# Side-chain edits in an antibody Fv designed against a Bacillota N-acetyltransferase

The target is an N-acetyltransferase from Bacillota.

Target sequence: MIITTSRWYQDLDVCKQVDNRDKPYDTELLHSMYDYLCAHGDCYYIEYNGVLVGDVSLRDSGEIAIVICKEYQNKHIGRRCVIDMLKLAKEKEMAKVTANIYSFNAQSRRMFLSVGFRQTDEEWYEYAL

Starting Fv, with VH and VL each numbered sequentially: VH: QVQLVQSGAEVKKPGASVKVSCKAFGYTFTNDLIHWVRQAPGQGLEWVGWIKPRKGITRYAQKFQGRVTMTRDTSISTAYMELSRLRSDDTAVYYCARTYYKGNELKMSWGQGTMVTVSS VL: DIQMTQSPSSVSASVGDRVTIACQASQYVSRYVNWYQQRPGKAPQLLIYAASKLYSGVPSRFSGSGSGTDFTLTINSLQPEDFATYYCQQEFSAHDTFGGGTKLEIK

Computed backbone of the complex, before any changes:
Amino acid sequence: MIITTSRWYQDLDVCKQVDNRDKPYDTELLHSMYDYLCAHGDCYYIEYNGVLVGDVSLRDSGEIAIVICKEYQNKHIGRRCVIDMLKLAKEKEMAKVTANIYSFNAQSRRMFLSVGFRQTDEEWYEYAL
Amino acid sequence: QVQLVQSGAEVKKPGASVKVSCKAFGYTFTNDLIHWVRQAPGQGLEWVGWIKPRKGITRYAQKFQGRVTMTRDTSISTAYMELSRLRSDDTAVYYCARTYYKGNELKMSWGQGTMVTVSS
Amino acid sequence: DIQMTQSPSSVSASVGDRVTIACQASQYVSRYVNWYQQRPGKAPQLLIYAASKLYSGVPSRFSGSGSGTDFTLTINSLQPEDFATYYCQQEFSAHDTFGGGTKLEIK
């Protein structure tokens, strides 16, 4: 059930982008990941025209992560979701939002920069609120 | 500083229930996580569960599922852990611990522990 | 539940030594491992969170590393106050678990 719902974690390109992982996520790993995000932040499915296409999370620490399935990338969906999470972070009175983006993930890097994040380290990006 | 003060020691018979309280002083519940951890005499730490007080979301260790209930009263910043059908191997010190973020900085506080003794 | 196997179960070391404690998860836990110090008769205290982040007020001689399944806590230049029991804990799943503990005795 969860593997069917969160199908983007079965795409090896997505797994590589998200966690530098060369294997798809199994059911146990997905349950553990969502359990962590529920305990330590807020996590949302992303819906585009009635279809679930990814997820986005904002940890209580201020760290954001976003995953979009391959066929829906480059449609500005990610950018819009990140902007919405910046609003949530501000409502939670956070001082900043951070993102860890692997150096090989040029697509994600470009999207976060376009939102207004600035690079603070090799693989770290930050937005001051 | 946040201080967590737990209710006093309890002596219970097998089959009874115990309810331990954990009151936070100097702060009101926000986006916290309240953990419950126990330690039997001479033993290591054992996670019992946690509660997110704002929404009342809970998770329990598999071992305690069906015997433990965690609740809270947000108006007085107090969390509760109730353990039912007690047995002698439930004898332990029960700790509460609070984690939360102030801005982007993690903060953690521990209660002083509550000794629960289960004996006939 | 994810099992956390901690080694060694005890260690004796001298003031000034470097001590390394290992923790291995039975399943992938990313970087979501914490380390705690517990002195006799006291509640545990957080030292390291998210595998490598030093908790506020903890001396810089403490460090953590690891990701996935293998984690370490290192104490550089051991001090007399570091005599305690140390626990790792994963919080990757909603069902947190602790390691069995490592008792550090200063000789």

All structures and binding effects described here, however plausible, are computed predictions and have not been measured.

## 1. Glutamate in place of VH Ile57

This variant has glutamate in place of VH Ile57, in CDR-H2. Of the two, the variant and the starting design that serves as its template, the better predicted binder is the variant.

Neither side chain makes a steady contact with the target, so local contacts do not explain the gain. The one new contact lies in the other chain, where VL Phe92 now rests against target Tyr36, and any effect of the glutamate may be indirect. The variant becomes the template.

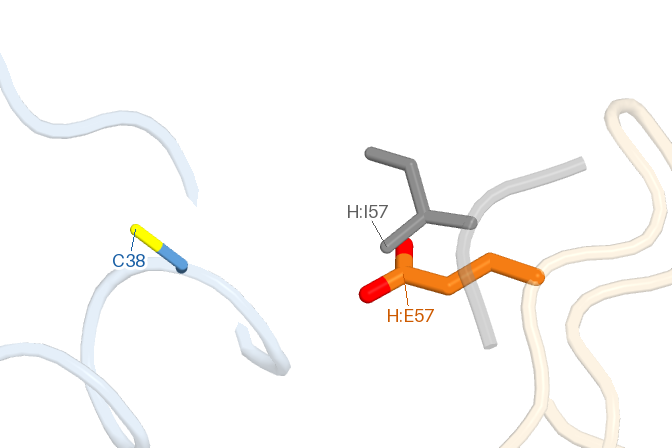
Glutamate (orange) in place of VH Ile57 (gray), with target Cys38 in blue. Only one of the repeated predictions is pictured each time, with dashes for its possible hydrogen bonds; the text follows the consensus of the predictions, so the two can differ.

## 2. Leucine in place of VH Tyr101

With leucine in place of VH Tyr101, in CDR-H3, the Fv is predicted to bind far more loosely than the template.

The tyrosine lies against Asp60 and Ser61 in a target loop. The variant cannot be placed reliably on the target, so the contacts of leucine are unknown. A broad ring with a polar tip plausibly suits this polar loop better than a shorter aliphatic side chain. Tyr101 is retained.

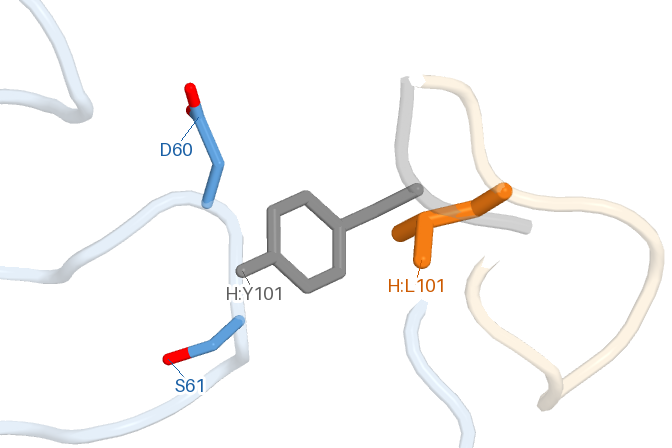
Leucine in place of VH Tyr101, with the variant laid onto the template's pose beside target Asp60 and Ser61.

## 3. Tyrosine in place of VL Arg31

The Fv with tyrosine in place of VL Arg31, in CDR-L1, is expected to bind far less avidly than the template.

Arginine forms a salt bridge with Glu63 on a target strand. Tyrosine still reaches this carboxylate but offers only a neutral hydrogen bond, and VL Phe92 loses its contact with target Tyr36. The result suggests that target Glu63 is best met by a positive charge. The edit is not kept.

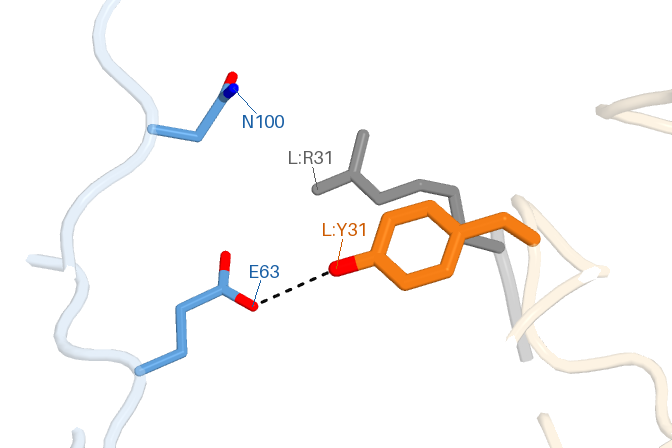
Tyrosine in place of VL Arg31, with target Glu63 and Asn100.

## 4. Asparagine in place of VH Tyr101 and tryptophan in place of VL Phe92

This variant combines asparagine in place of VH Tyr101 with tryptophan in place of VL Phe92, in CDR-L3. Its predicted affinity stands far below that of the template.

Asparagine touches target Asp60 and hydrogen-bonds to its backbone, but gives up the tyrosine's contact with target Ser61. Tryptophan keeps the phenylalanine's contacts with Leu29, Ser32 and Met33 on a target helix but misses Tyr36, which VL Glu91 contacts instead. Hydrogen bonds from VH Lys52 to the target Ala39 backbone and from VL Tyr28 to target Asp19 also disappear.

Shrinking one aromatic residue while enlarging another may shift how the Fv sits, although the two effects cannot be separated. Neither edit is kept.

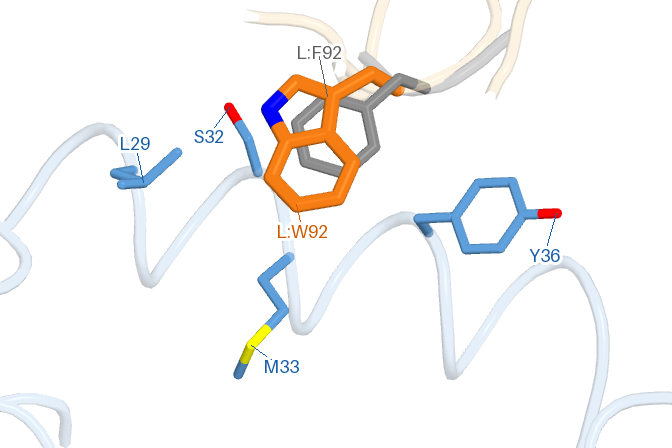
Tryptophan in place of VL Phe92, with target Leu29, Ser32, Met33 and Tyr36.

## 5. Histidine in place of VH Lys52 and arginine in place of VH Asn104

Histidine in place of VH Lys52, in CDR-H2, together with arginine in place of VH Asn104, in CDR-H3, is predicted to render the Fv a far less potent binder than the template.

In the template, the lysine hydrogen-bonds to the backbone of target Cys38 and Ala39 and leans on the alanine. The asparagine hydrogen-bonds to the backbone of target Ser61, Ala95 and Lys96 and lies against Lys96. No dependable binding arrangement emerges for the variant. Histidine may lack the reach of lysine, and arginine may be too long for a site that fits a compact amide, but neither edit is tested alone. The template stands.

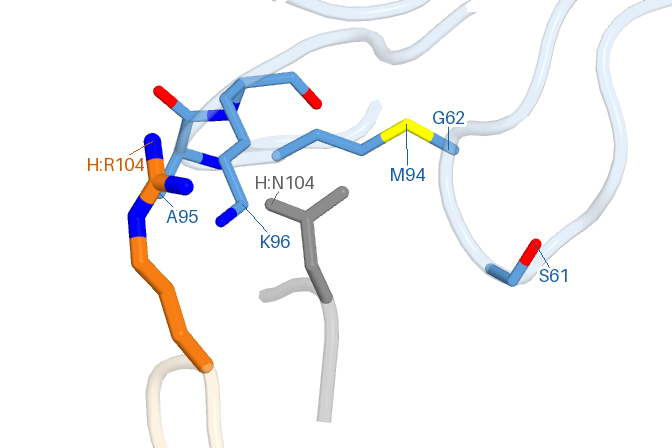
Arginine in place of VH Asn104, with the variant laid onto the template's pose beside target Ser61, Gly62, Met94, Ala95 and Lys96.

## 6. Arginine in place of VL Gln27

This variant carries arginine in place of VL Gln27, in CDR-L1. Between it and the template, the better modelled binder is the variant.

Glutamine only grazes Glu28 on a target helix, whereas arginine lies against it and forms a salt bridge. The longer, positively charged side chain probably turns a marginal contact into a useful one, with no contact lost elsewhere. The variant becomes the template, carrying VH Glu57 and VL Arg27.

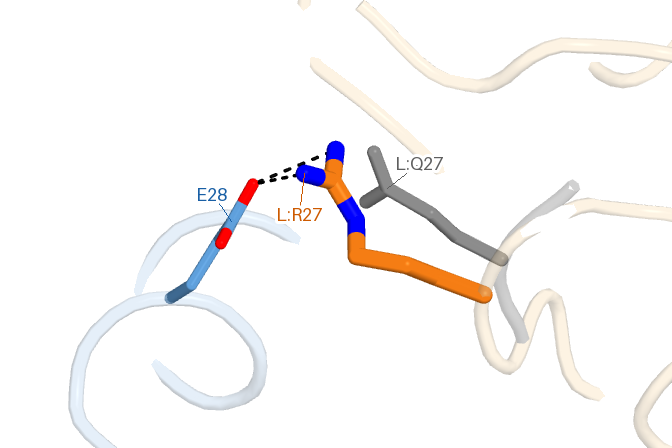
Arginine in place of VL Gln27, with target Glu28.

## 7. Lysine in place of VL Ser30

With lysine in place of VL Ser30, in CDR-L1, computed binding is looser than for the template.

Serine has no persistent target contact. Lysine reaches target Asp19 and forms a salt bridge, but also brings its charge close to target Arg59, while VL Phe92 loses contact with target Tyr36. The repulsion, the lost packing or both may outweigh the new ion pair in this template. Ser30 is retained.

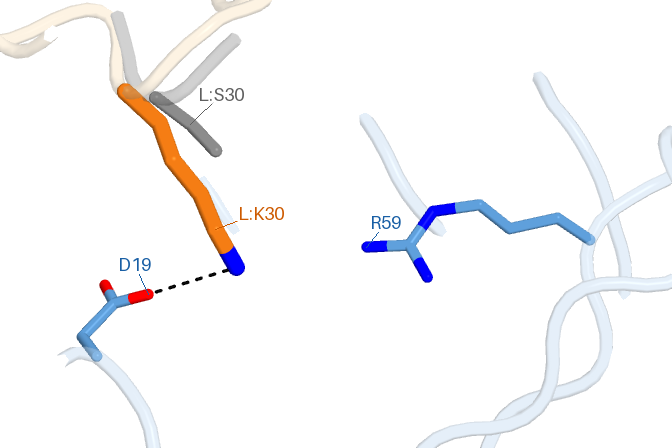
Lysine in place of VL Ser30, with target Asp19 and Arg59.

## 8. Methionine in place of VL Tyr28 and glycine in place of VL Glu91

The Fv with methionine in place of VL Tyr28, in CDR-L1, and glycine in place of VL Glu91, in CDR-L3, is expected to bind less avidly than the template.

Tyrosine contacts target Leu29 and hydrogen-bonds to target Asp19. Methionine touches both but has no hydroxyl to donate that bond. At VL position 91, glutamate and glycine alike only brush target Tyr36 and His40. The loss could reflect the missing hydrogen bond, greater loop flexibility from glycine, or both. Neither edit is kept.

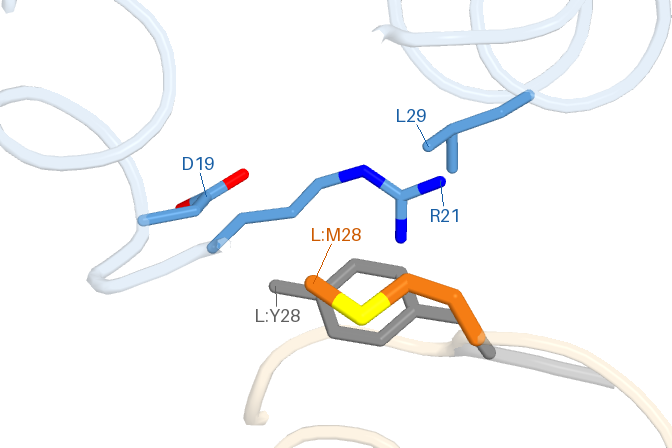
Methionine in place of VL Tyr28, with target Asp19, Arg21 and Leu29.

## 9. Glutamine in place of VL Arg27 and valine in place of VL Ala94

With glutamine back in place of VL Arg27 and valine in place of VL Ala94, in CDR-L3, predicted affinity stands below that of the template.

The salt bridge to target Glu28 gives way to a hydrogen bond, and valine touches target Asp35 as alanine does. Elsewhere, VH Arg59 gains a salt bridge to target Asp35 and VL Phe92 loses target Tyr36. The outcome agrees with the benefit of arginine in variant 6, although valine may contribute to the decline. The template is unchanged.

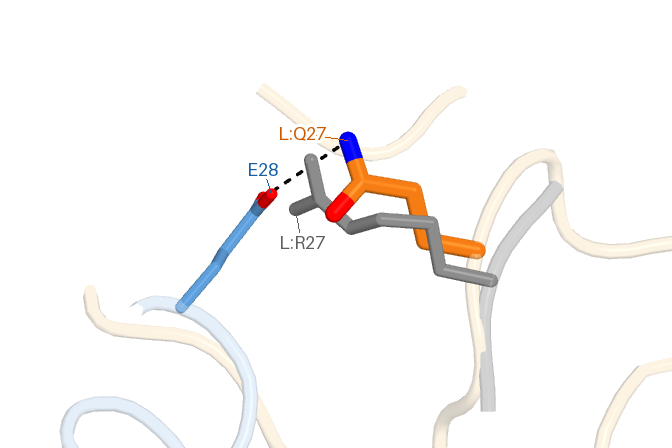
Glutamine in place of VL Arg27, with target Glu28.

## 10. Tyrosine in place of VH Asn104 and histidine in place of VL Arg31

Tyrosine in place of VH Asn104, combined with histidine in place of VL Arg31, is predicted to make the Fv far less potent at binding than the template.

The edits remove the amide that bonds to the backbone of target Ser61, Ala95 and Lys96, and the arginine that pairs with target Glu63. The variant's placement is too uncertain to assign new contacts. Tyrosine may be too bulky for the amide's site, and histidine, shorter and mostly uncharged, is probably a poor substitute for arginine. Their separate shares are unknown, and both edits are dropped.

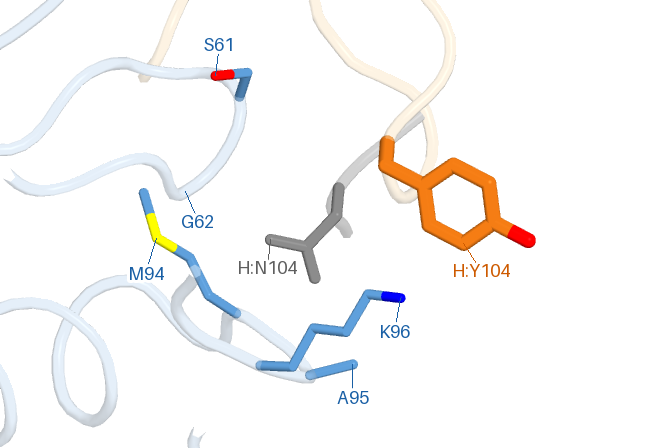
Tyrosine in place of VH Asn104, with target Ser61, Gly62, Met94, Ala95 and Lys96.

## 11. Tyrosine in place of VL Ser93

This variant has tyrosine in place of VL Ser93, in CDR-L3. Of the two designs, the better predicted binder is the template.

Serine makes only glancing contact with target Ser32, whereas tyrosine packs against it, and VH Arg59 again gains a salt bridge to target Asp35. These added contacts do not explain the decline. One possibility is that a large ring next to VL Phe92 strains the loop. Ser93 is retained.

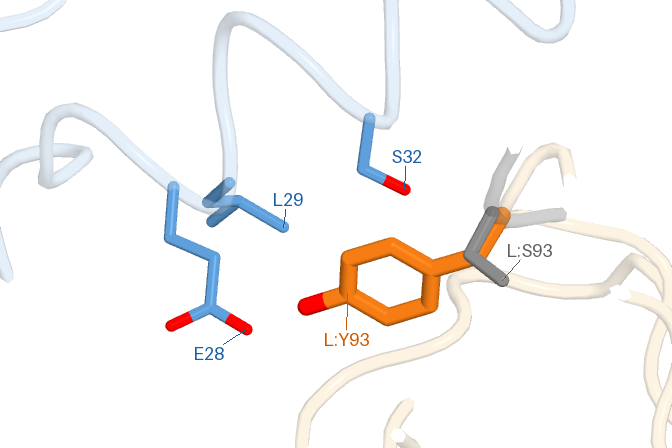
Tyrosine in place of VL Ser93, with target Glu28, Leu29 and Ser32.

## 12. Phenylalanine in place of VH Leu33 and lysine in place of VH Gly103

The Fv with phenylalanine in place of VH Leu33, in CDR-H1, and lysine in place of VH Gly103, in CDR-H3, is expected to bind more avidly than the template.

Leucine scarcely reaches target Ala39 and His40, while the larger phenylalanine settles against His40. Glycine only skirts target Asp60, Glu93 and Met94, while lysine hydrogen-bonds to the backbone of target Glu93 and lies against Ala95 in the same loop. VH Arg59 also gains its salt bridge to target Asp35. In exchange, VH Lys52 loses its bond to the target Cys38 backbone and its packing against Ala39, and VL Ala94 loses contact with target Asp35.

Both edits appear to fill underused space next to target loops, but neither can be credited alone. Both are carried into the template.

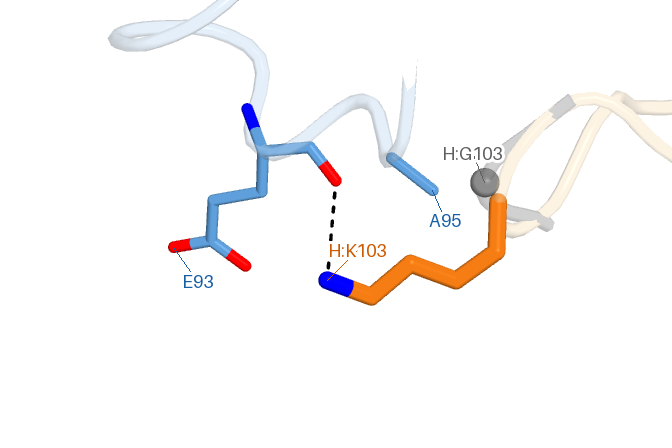
Lysine in place of VH Gly103, with target Glu93 and Ala95.

## 13. Serine in place of VH Phe29

With serine in place of VH Phe29, in CDR-H1, computed affinity stands about level with that of the template.

Neither residue holds a steady contact with the target, which probably explains why so large a change in size matters so little to modelled binding. The template keeps Phe29.

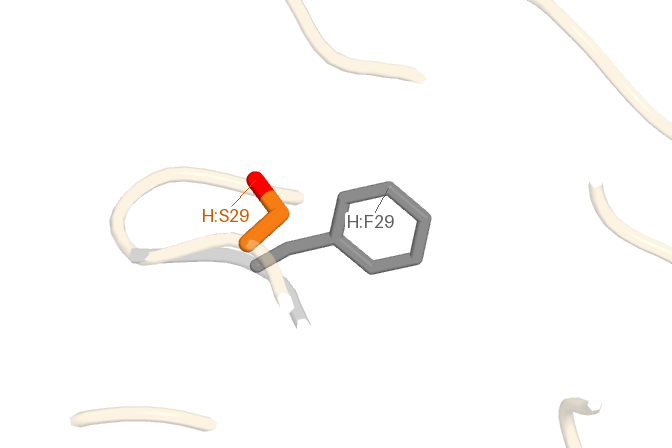
Serine in place of VH Phe29, with no target residue near enough to be drawn.

## 14. Lysine in place of VH Arg54 and of VL Ser30

Lysine in place of VH Arg54, in CDR-H2, together with lysine in place of VL Ser30, is predicted to leave the Fv about as potent a binder as the template.

Neither residue at VH position 54 engages the target steadily. As in variant 7, VL Lys30 adds a salt bridge with target Asp19 while approaching target Arg59, but here VL Phe92 does not lose target Tyr36. The milder outcome could stem from the newer template or from the accompanying edit. Neither edit is kept.

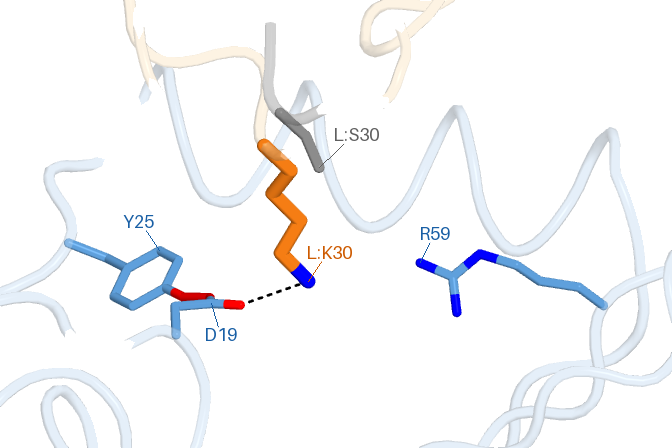
Lysine in place of VL Ser30, with target Asp19, Tyr25 and Arg59.

## 15. Threonine in place of VH Asn31

This variant carries threonine in place of VH Asn31, in CDR-H1. Of variant and template, neither is clearly the better predicted binder.

Asparagine hydrogen-bonds to target Asp60, and threonine rests against the same residue. The hydrogen bond apparently adds little, or the packing makes up for it. Asn31 is retained.

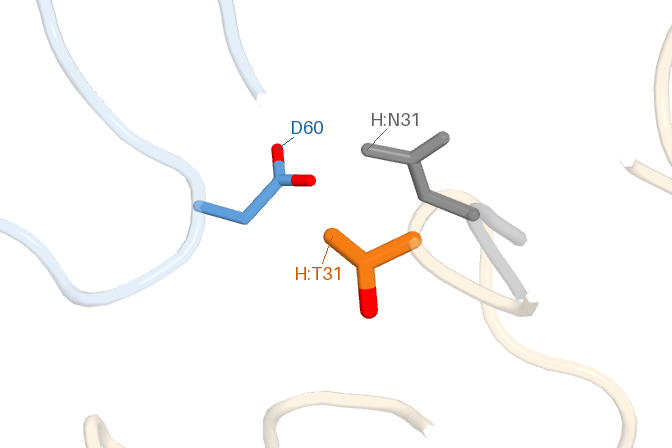
Threonine in place of VH Asn31, with target Asp60.

## The final design and what the predictions favor

The best design is variant 12, which carries VH Phe33, Glu57 and Lys103 and VL Arg27. It is predicted to bind far better than the starting Fv, through a confidently modelled interface.

Final Fv: VH: QVQLVQSGAEVKKPGASVKVSCKAFGYTFTNDFIHWVRQAPGQGLEWVGWIKPRKGETRYAQKFQGRVTMTRDTSISTAYMELSRLRSDDTAVYYCARTYYKKNELKMSWGQGTMVTVSS VL: DIQMTQSPSSVSASVGDRVTIACQASRYVSRYVNWYQQRPGKAPQLLIYAASKLYSGVPSRFSGSGSGTDFTLTINSLQPEDFATYYCQQEFSAHDTFGGGTKLEIK

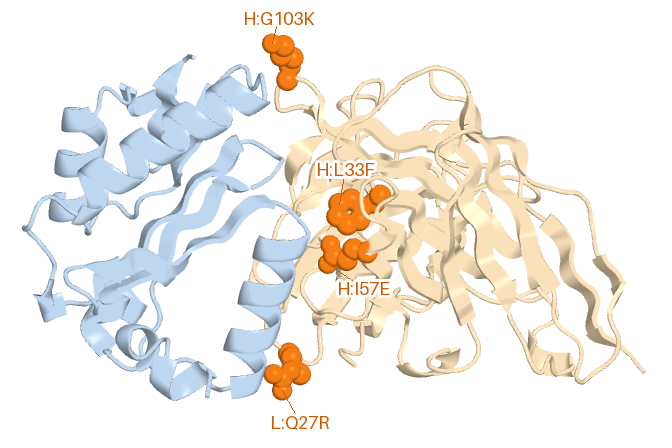
The final complex, with the target in pale blue, the Fv in pale orange and the side chains that differ from the start as orange spheres.

Along the target's helical surface and the adjoining loop, the predictions favor aromatic side chains. VL Phe92 spans target Leu29, Ser32, Met33 and Tyr36, and its contact with Tyr36 is missing in several variants with weaker predicted binding. VL Tyr28 covers target Leu29, and VL Tyr32 meets target Tyr36 while hydrogen-bonding to target Arg59. VH Trp50 and Phe33 extend the packing to target Ala39 and His40.

Opposite target Glu28 and Glu63, they favor arginine at VL positions 27 and 31, each supported by a single-edit comparison. VH Arg59 pairs with target Asp35, although this bridge also appears in poorer variants. At the target loops around Ser61 and Ala95, they favor an aromatic ring at VH position 101 and a compact, backbone-binding amide at VH position 104, though the latter is changed only in paired edits. VH Lys103 adds a backbone bond here and is favored in combination with VH Phe33.

The predictions argue against shrinking VH Tyr101, enlarging VH Asn104 or VL Ser93, and removing the charge at VL positions 27 and 31. They also show no benefit from lysine at VL position 30, where a salt bridge to target Asp19 comes with a close approach to the like charge of target Arg59.